The starting design is a nanobody aimed at an SRPBCC family protein from Paenibacillus. It sits across an early loop and helix of the target and the target's C-terminal stretch.

Starting nanobody: EVQLVESGGGLVQPGGSLRLSCAASGVTGSITTMGWFRQAPGKGREFVATHISYSNGVRTNYADSVKGRFTISRDNAGNSVYLQMNSLRAEDTAVYYCLFLIFYRSRRYAVYKYWGQGTQVTVSS

Target: MRFEMQSVMNSSPEELWRYLSDTRIFRQVAAPLMTFESMDHKGLPANWAEGKSYKLAMRAFGVVPLGHHSITFVAIDEHSRSVKTRETGLLIRSWRHTMKVVVDSNDKTIFRDELDVRNGLLTWPTFVGAYLFFGYRHWRFKRLIDKGVLAEDRE

Modelled complex:
């Protein structure tokens, strides 16, 4: 099953693109609905890297374990501001995700998520859960940008 | 180094007005967001207002408690932000902090957050 979700963000496209590459903002935007903890003892790097895989422990509301997931950043294209990922986990067979930063005809910055999920008999429940999660993620990201409360840089 | 200088605080009666100012110096990146937060005695720091500007747009955001009374604005030529506070109430008594978010293309992290030292606003009859 495949869906697309997009939202207008109150930032420049360059700023939004940099926010998407920041691993702390990824975690901040998902919280508290979903929490992700790196299974690497060194934690996550500051930015996602093309060709790298990251193993994460997922929890709903910080307490309900949802298992271990591997996220592979298959492509990070600076020119088109597009990120492609594949996610695999215990209950997820095929998860292909594209994040894009685009500028519409009114010069508004658009954050776009595209998802193609295949999970056998679990495809429909997985699709509904993903749709709700991405809806939350879009709302949360916009709120954090609007209030200037994005995660503080470590420098 | 980036430095933020706040001014305009003071003592005012309920229903009065104050204008806060915050000027940034030493800025080498792009200022993307300017804002005001406040902290009342015994409370955490709370959002008041933000002014977000980007290539083709401006967005202002306000806490519900200050909408219609406070106006955030920016100096188009400079690195200054203002908060016009009208119809002040006792509950507006707090230390007000300015906030600048600065974007750097070449640095490791996308955004750097800078706070002012704070200016006291007291609303008392």
């Amino acid at each position: 099953m495949r869906f697309e979700m997009q939202s207008v963000m109150n930032s420049s496209p360059e700023e939004l693109w940099r926010y998407l590459s920041d691993t702390r903002i990824f975690r901040q935007v998902a919280a508290p609905l979903m929490t992700f903890e790196s299974m690497d003892h060194k934690g996550l790097p500051a930015n996602w890297a093309e060709g790298k895989s990251y193993k994460l422990a997922m929890r709903a509301f910080g307490v309900v374990p949802l298992g271990h997931h591997s996220i592979t950043f298959v492509a990070i294209d600076e020119h088109s501001r597009s990120v492609k990922t594949r996610e695999t986990g215990l209950l997820i067979r095929s998860w292909r995700h594209t994040m894009k930063v685009v500028v519409d005809s009114n010069d508004k910055t658009i954050f776009r998520d595209e998802l193609d999920v295949r999970n056998g008999l679990l495809t429909w429940p997985t699709f509904v859960g993903a749709y709700l999660f991405f809806g939350y993620r879009h709302w949360r990201f916009k709120r954090l940008i609007d209030k200037g409360v994005l995660a503080e840089d470590r420098e | 180094e980036v430095q933020l200088v706040e001014s305009g605080g003071g003592l005012v009666q309920p229903g009065g007005s104050l204008r806060l100012s915050c000027a940034a110096s030493g800025v080498t990146g792009s200022i993307t967001t300017m804002g005001w937060f406040r902290q009342a005695p015994g409370k955490g720091r709370e959002f008041v207002a933000t002014h977000i500007s980007y290539s083709n747009g401006v967005r202002t955001n306000y806490a519900d408690s200050v909408k219609g009374r406070f106006t955030i604005s920016r100096d188009n030529a400079g690195n200054s932000v203002y908060l016009q506070m009208n119809s002040l109430r006792a509950e507006d008594t707090a230390v007000y902090y300015c906030l600048f978010l600065i974007f750097y293309r070449s640095r490791r992290y996308a955004v750097y957050k800078y706070w002012g030292q704070g200016t006291q606003v007291t609303v008392s009859s």

Residues are numbered sequentially along each chain, not by an antibody scheme. All structures and binding effects here are computational predictions, with no experimental measurements behind them.

The binder's CDR2 lies along target N10 to S12 and reaches D146, while CDR1 touches target E15. CDR3 meets target E14, E15, R18 and Y19, and framework residues F37 and F47 rest on target V149 and K147. Each variant mutates the incumbent, the best design so far, and is compared with it.

## Variant 1: position 113

Binder K113, in CDR3, only grazes target G148, V149 and E152. What does K113R do?

Prediction: The mutation stabilizes the complex and is carried forward. R113 forms a salt bridge with target D153, hydrogen bonds to the G148 backbone and packs against V149, while its own backbone pairs with those of E152 and R154. Arginine's broad guanidinium group probably engages this loop more readily than lysine's amine.

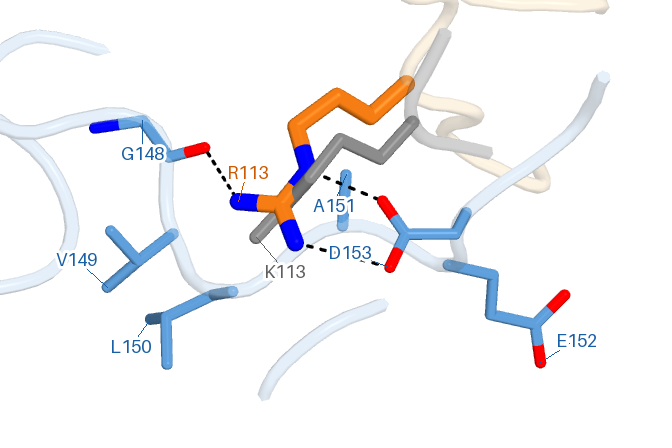
K113R beside target G148 to D153, with the old side chain gray, the new one orange and the target blue. Here and below, any dashes link polar atoms that lie close in one sampled model; some don't hold up in repeat predictions, and the text doesn't count them.

## Variant 2: positions 54 and 103

Binder Y54, in CDR2, rests on target N10 and S11; F103, in CDR3, lies against target E14 and E15. How does Y54F/F103E fare?

Prediction: It scores above the incumbent, and both mutations stay. F54 still touches target N10, and binder Y109 gains contacts with target S12 and E15, though binder T32 loses E15. E103 sits near the like-charged target E14, which should be unfavorable. The contacts offer no clear explanation, and neither mutation can be credited alone.

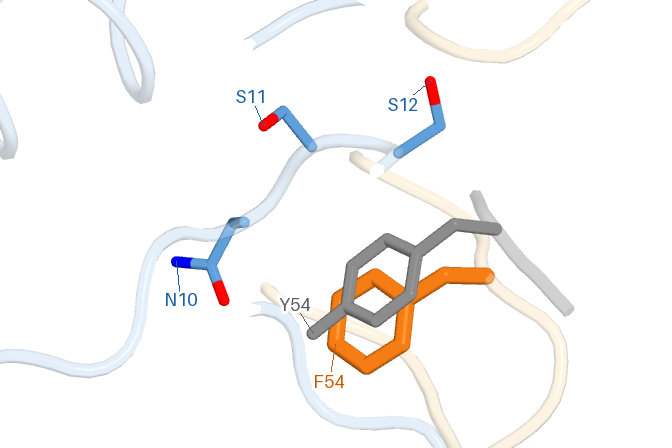
Y54F with target N10, S11 and S12.

## Variant 3: positions 57 and 58

Neither G57 nor V58, both in CDR2, touches the target consistently. Does G57N/V58G matter?

Prediction: The outcome is about level, so the incumbent stands. Neither new residue finds a lasting contact. Binder F54 gains target S11 and S12, but binder N56, R59 and N61 each lose an interaction, so the changes may cancel.

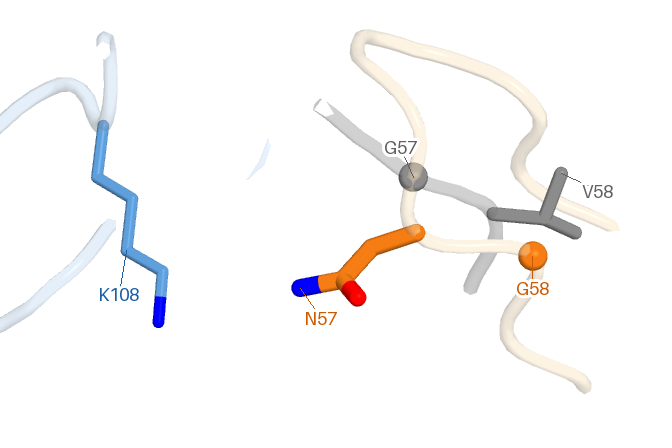
G57N/V58G near target K108.

## Variant 4: position 57

Binder G57 has no regular partner on the target. What happens with G57N alone?

Prediction: This variant comes out ahead and becomes the incumbent. N57 hydrogen bonds to the backbone of target D107, and binder F54 extends over S11 and S12, although binder N56 and Y109 lose hydrogen bonds. The comparison with variant 3 suggests that V58G cancelled the benefit, perhaps by loosening the loop that positions the asparagine.

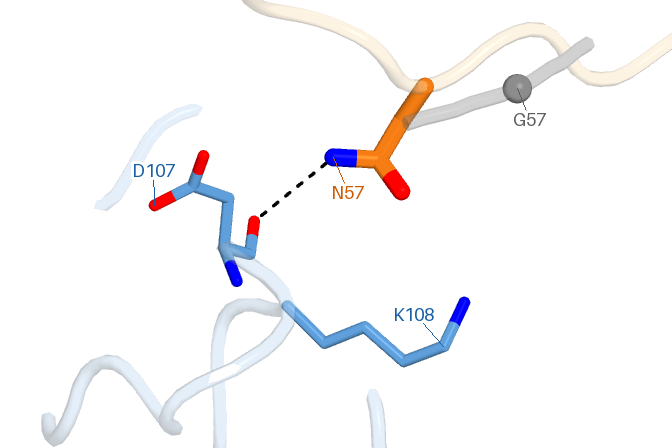
G57N with target D107 and K108.

## Variant 5: position 54

Binder F54 now covers target N10, S11 and S12. How does F54H compare?

Prediction: Affinity is expected to stay about the same, and F54 remains. H54 packs against target S11 and S12 and hydrogen bonds to the S11 backbone, but leaves N10. A smaller, more polar ring seems an even trade on this polar loop.

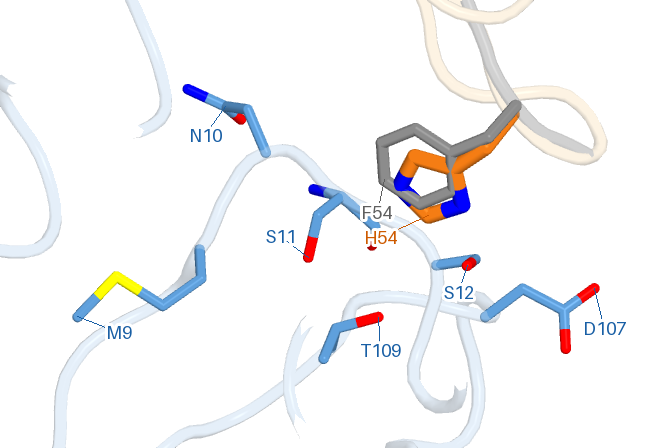
F54H with target M9 to S12, D107 and T109.

## Variant 6: position 113

Binder R113 contacts target V149 and A151 to R154, including a salt bridge with D153. What follows from R113Q?

Prediction: The two designs are roughly tied, and R113 stays. Q113 gives up the salt bridge but hydrogen bonds to the backbones of target V149 and A151 and keeps the main-chain pairing. Since neutral glutamine matches arginine, which beat lysine, hydrogen bonding to the loop probably matters more than charge.

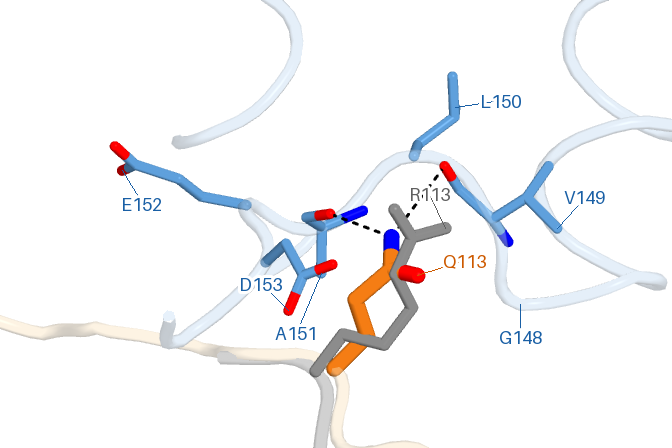
R113Q with target G148 to D153.

## Variant 7: positions 99 and 109

In CDR3, L99 just brushes target G148, while Y109 lies across target E14, E15 and R18. What is the effect of L99V/Y109I?

Prediction: The pair destabilizes the complex and is dropped. V99 has no steady partner, I109 reaches only target E14, and binder R113 loses V149. Like charges also meet: binder E103 with target E14, and binder R108 with target R18. Losing tyrosine's broad cover of the helix is a plausible cause, though neither mutation is tested alone.

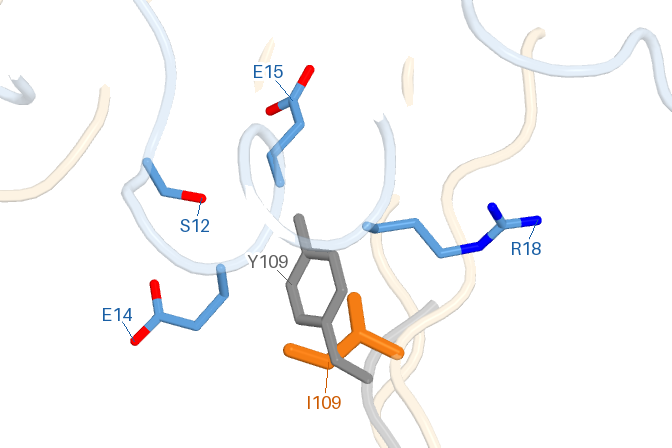
Y109I with target S12, E14, E15 and R18.

## Variant 8: position 105

Binder R105, in CDR3, packs against target E14 and forms a salt bridge with it. Does R105K change anything?

Prediction: There is little to choose between them, so R105 is retained. K105 preserves the salt bridge without the packing, and binder E103 and Y109 pick up hydrogen bonds to the target. Either basic side chain appears able to serve here.

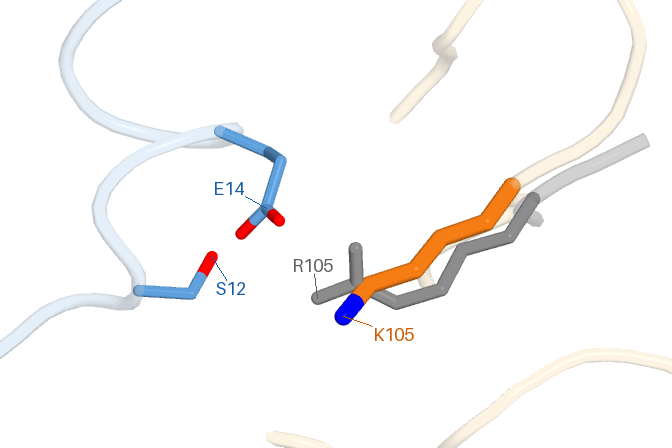
R105K with target S12 and E14.

## Variant 9: positions 32 and 101

T32, in CDR1, hardly reaches target E15, and L101, in CDR3, rests on target A151. Where does T32L/L101P land?

Prediction: It falls far behind the incumbent and is discarded. No reliable binding pose emerges, leaving no new contacts to read. Proline may distort the CDR3 backbone, or the larger leucine may crowd the interface; the two effects cannot be separated.

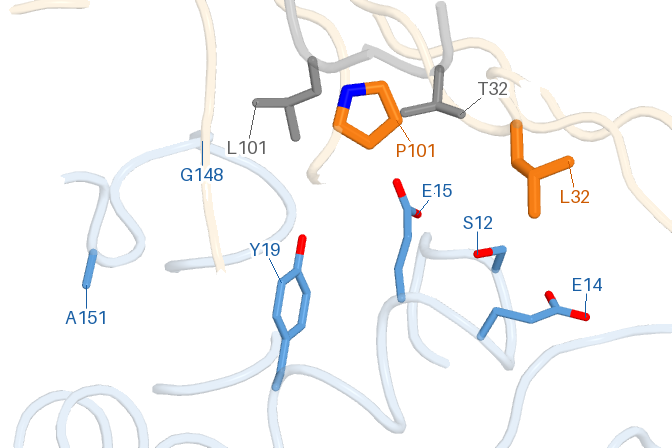
T32L/L101P with target E15, Y19, G148 and A151.

## Variant 10: positions 101 and 113

Binder L101 touches target A151, and R113 runs along the target's C-terminal loop. What comes of L101G/R113I?

Prediction: The result is a large loss, and the incumbent holds. The model cannot place this binder with confidence. Glycine removes a nonpolar contact and isoleucine cannot make side-chain hydrogen bonds, so either mutation, or both, could be responsible.

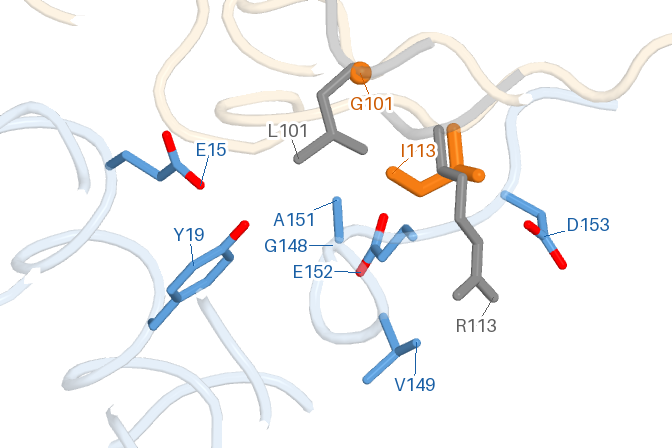
L101G/R113I overlaid with target G148, V149 and A151 to D153.

## Variant 11: positions 99 and 105

Binder L99 skims target G148, and R105 pairs with target E14. How does L99M/R105Y perform?

Prediction: It scores on a par with the incumbent and is not adopted. M99 packs against target G148, and Y105 lies on E14 without a salt bridge. That charge pair therefore seems dispensable, although methionine could be compensating for it.

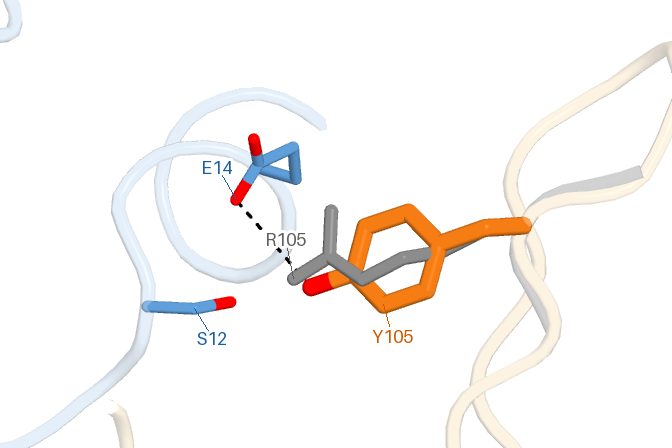
R105Y with target S12 and E14.

## Variant 12: position 111

Binder V111, in CDR3, contacts both target Y19 and A151. What does V111W bring?

Prediction: Affinity is expected to drop sharply, so V111 stays. The binder shifts, with W111 lying against target R18, Y19 and I25. Binder R105 loses target E14, and Y109 loses E15. Tryptophan is probably too large for valine's space, finding room at the cost of its neighbors' contacts.

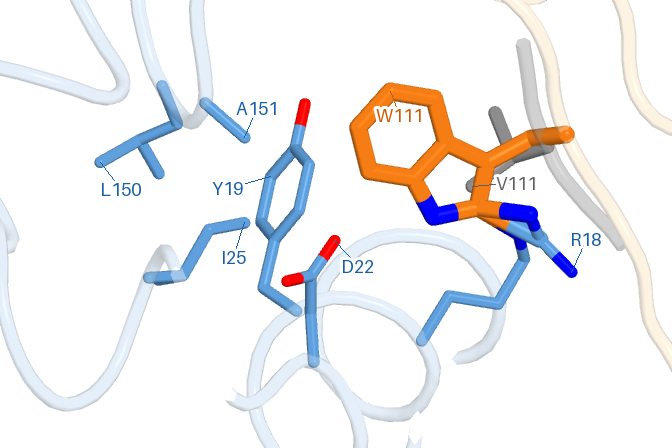
V111W overlaid with target R18, Y19, I25 and A151.

## Variant 13: position 50

Binder T50, in CDR2, hydrogen bonds to the backbone of target D146 and packs against K147. What happens with T50R?

Prediction: The complex is strongly destabilized, and T50 is kept. The variant has no dependable pose. A long arginine likely cannot fit where threonine sits close to the target backbone, and it would bring a positive charge near target K147.

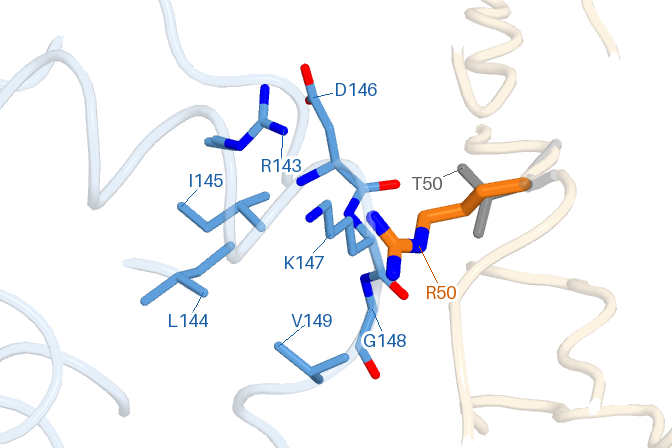
T50R overlaid with target R143 to V149.

## Variant 14: positions 99 and 114

In CDR3, L99 makes only glancing contact with target G148, while Y114 leans on target R154. How does L99G/Y114F turn out?

Prediction: Neither a gain nor a loss appears, and the incumbent continues. G99 has no lasting contact, and F114 still meets target R154. The leucine side chain and tyrosine hydroxyl both seem to add little, which also points toward Y109I as the likelier problem in variant 7.

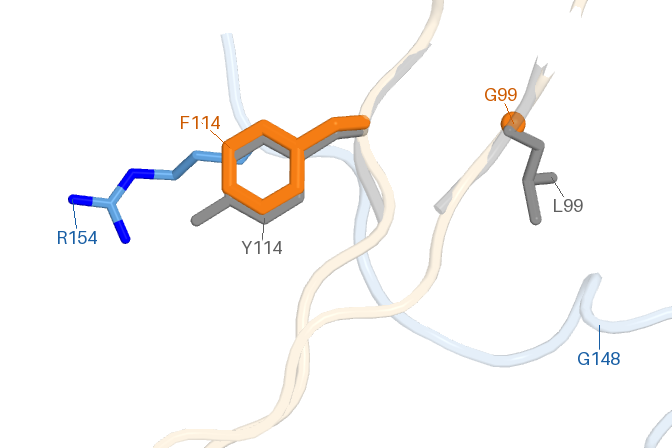
L99G/Y114F with target G148 and R154.

## Variant 15: position 112

Binder Y112, also in CDR3, lies against target R154. Does Y112F make a difference?

Prediction: The score is essentially unchanged, and Y112 remains. F112 keeps the same contact, suggesting that the ring, a natural partner for arginine, does the work without the hydroxyl.

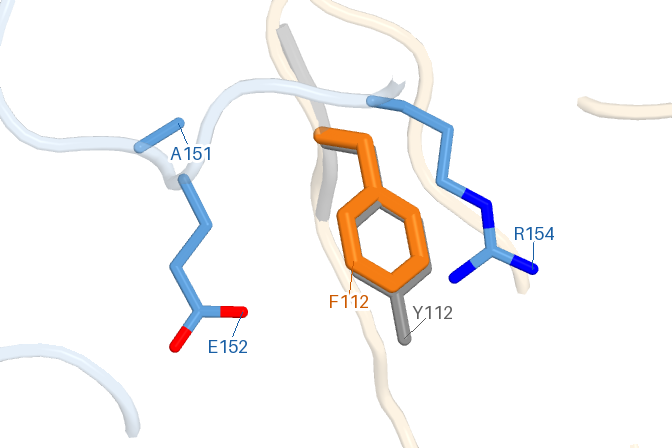
Y112F with target A151, E152 and R154.

## Variant 16: positions 101 and 109

Binder L101 sits on target A151, and Y109 spans target E14, E15 and R18. What does L101W/Y109I do?

Prediction: It scores far below the incumbent and is set aside, with no convincing pose. Y109I still allowed a pose in variant 7, so crowding by W101 is the likelier source of the extra damage, though it is not tested alone.

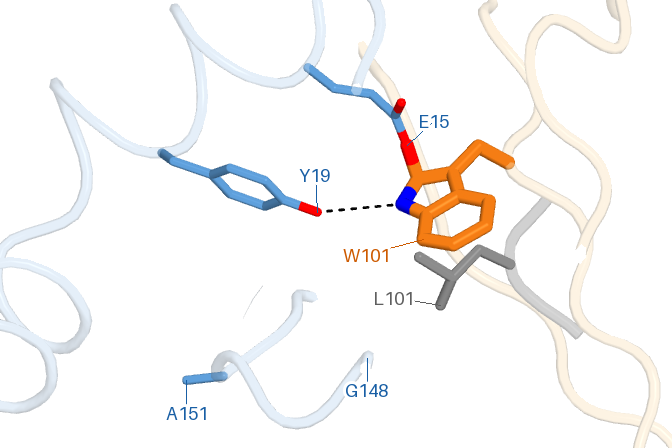
L101W with target E15, Y19, G148 and A151.

## Variant 17: position 54

Binder F54 lies over target N10 to S12. How does F54Q fare?

Prediction: This variant comes out far behind, so F54 stays. The pose moves, Q54 finds no stable partner, and binder N57 loses its hydrogen bond to target D107. Tyrosine, phenylalanine and histidine all pack here, so a flat ring, rather than nonpolarity as such, appears to be what counts.

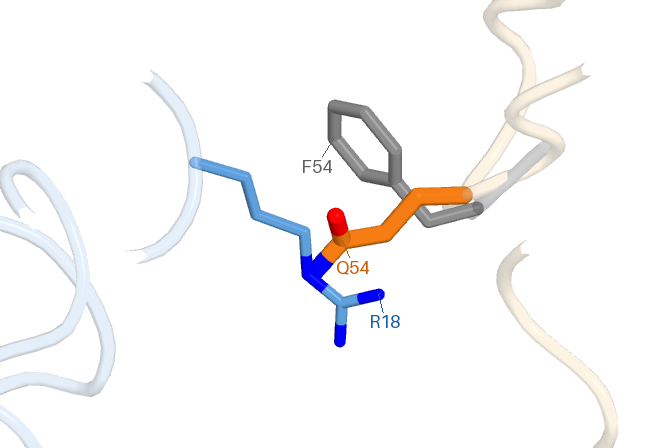
F54Q overlaid with target R18.

## What this target wants

The best design is variant 4, carrying Y54F/G57N/F103E/K113R. It scores far above the start, and its predicted interface is confident.

Final nanobody: EVQLVESGGGLVQPGGSLRLSCAASGVTGSITTMGWFRQAPGKGREFVATHISFSNNVRTNYADSVKGRFTISRDNAGNSVYLQMNSLRAEDTAVYYCLFLIEYRSRRYAVYRYWGQGTQVTVSS

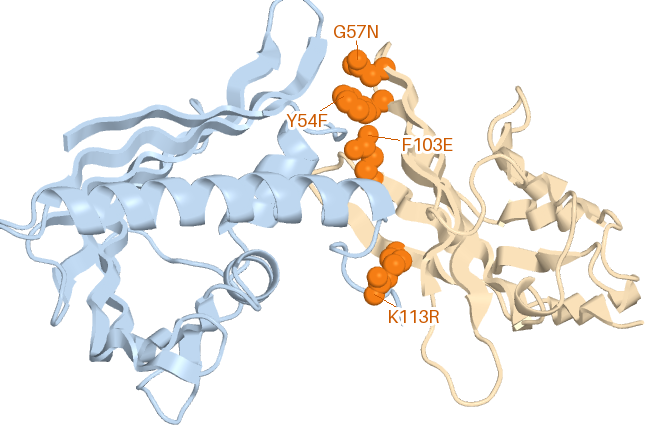
The final complex, with the target pale blue, the binder pale orange and the mutated side chains as orange spheres.

In the binder's CDR2, the predictions favor a compact threonine at 50 against target D146 and K147, an aromatic ring at 54 over N10 to S12, and asparagine at 57 reaching the D107 backbone, with V58 retained. Framework residues F37, F47 and N61 also touch the target but are never varied.

In CDR3, they favor arginine or glutamine at 113, hydrogen bonding to the target's C-terminal loop, and a small valine at 111 between target Y19 and A151. L101 and Y109 look worth keeping, although that evidence comes from paired mutations. Binder positions 99 and 105 appear tolerant, and either tyrosine or phenylalanine serves at 112 and 114 against target R154. E103 remains near the like-charged target E15 and has no demonstrated benefit of its own.

The predictions argue against bulky replacements at 50 and 111, against removing the ring at 54, and probably against proline, glycine or tryptophan at 101. Overall, they favor close fit and hydrogen bonds to the target's backbone over any single salt bridge.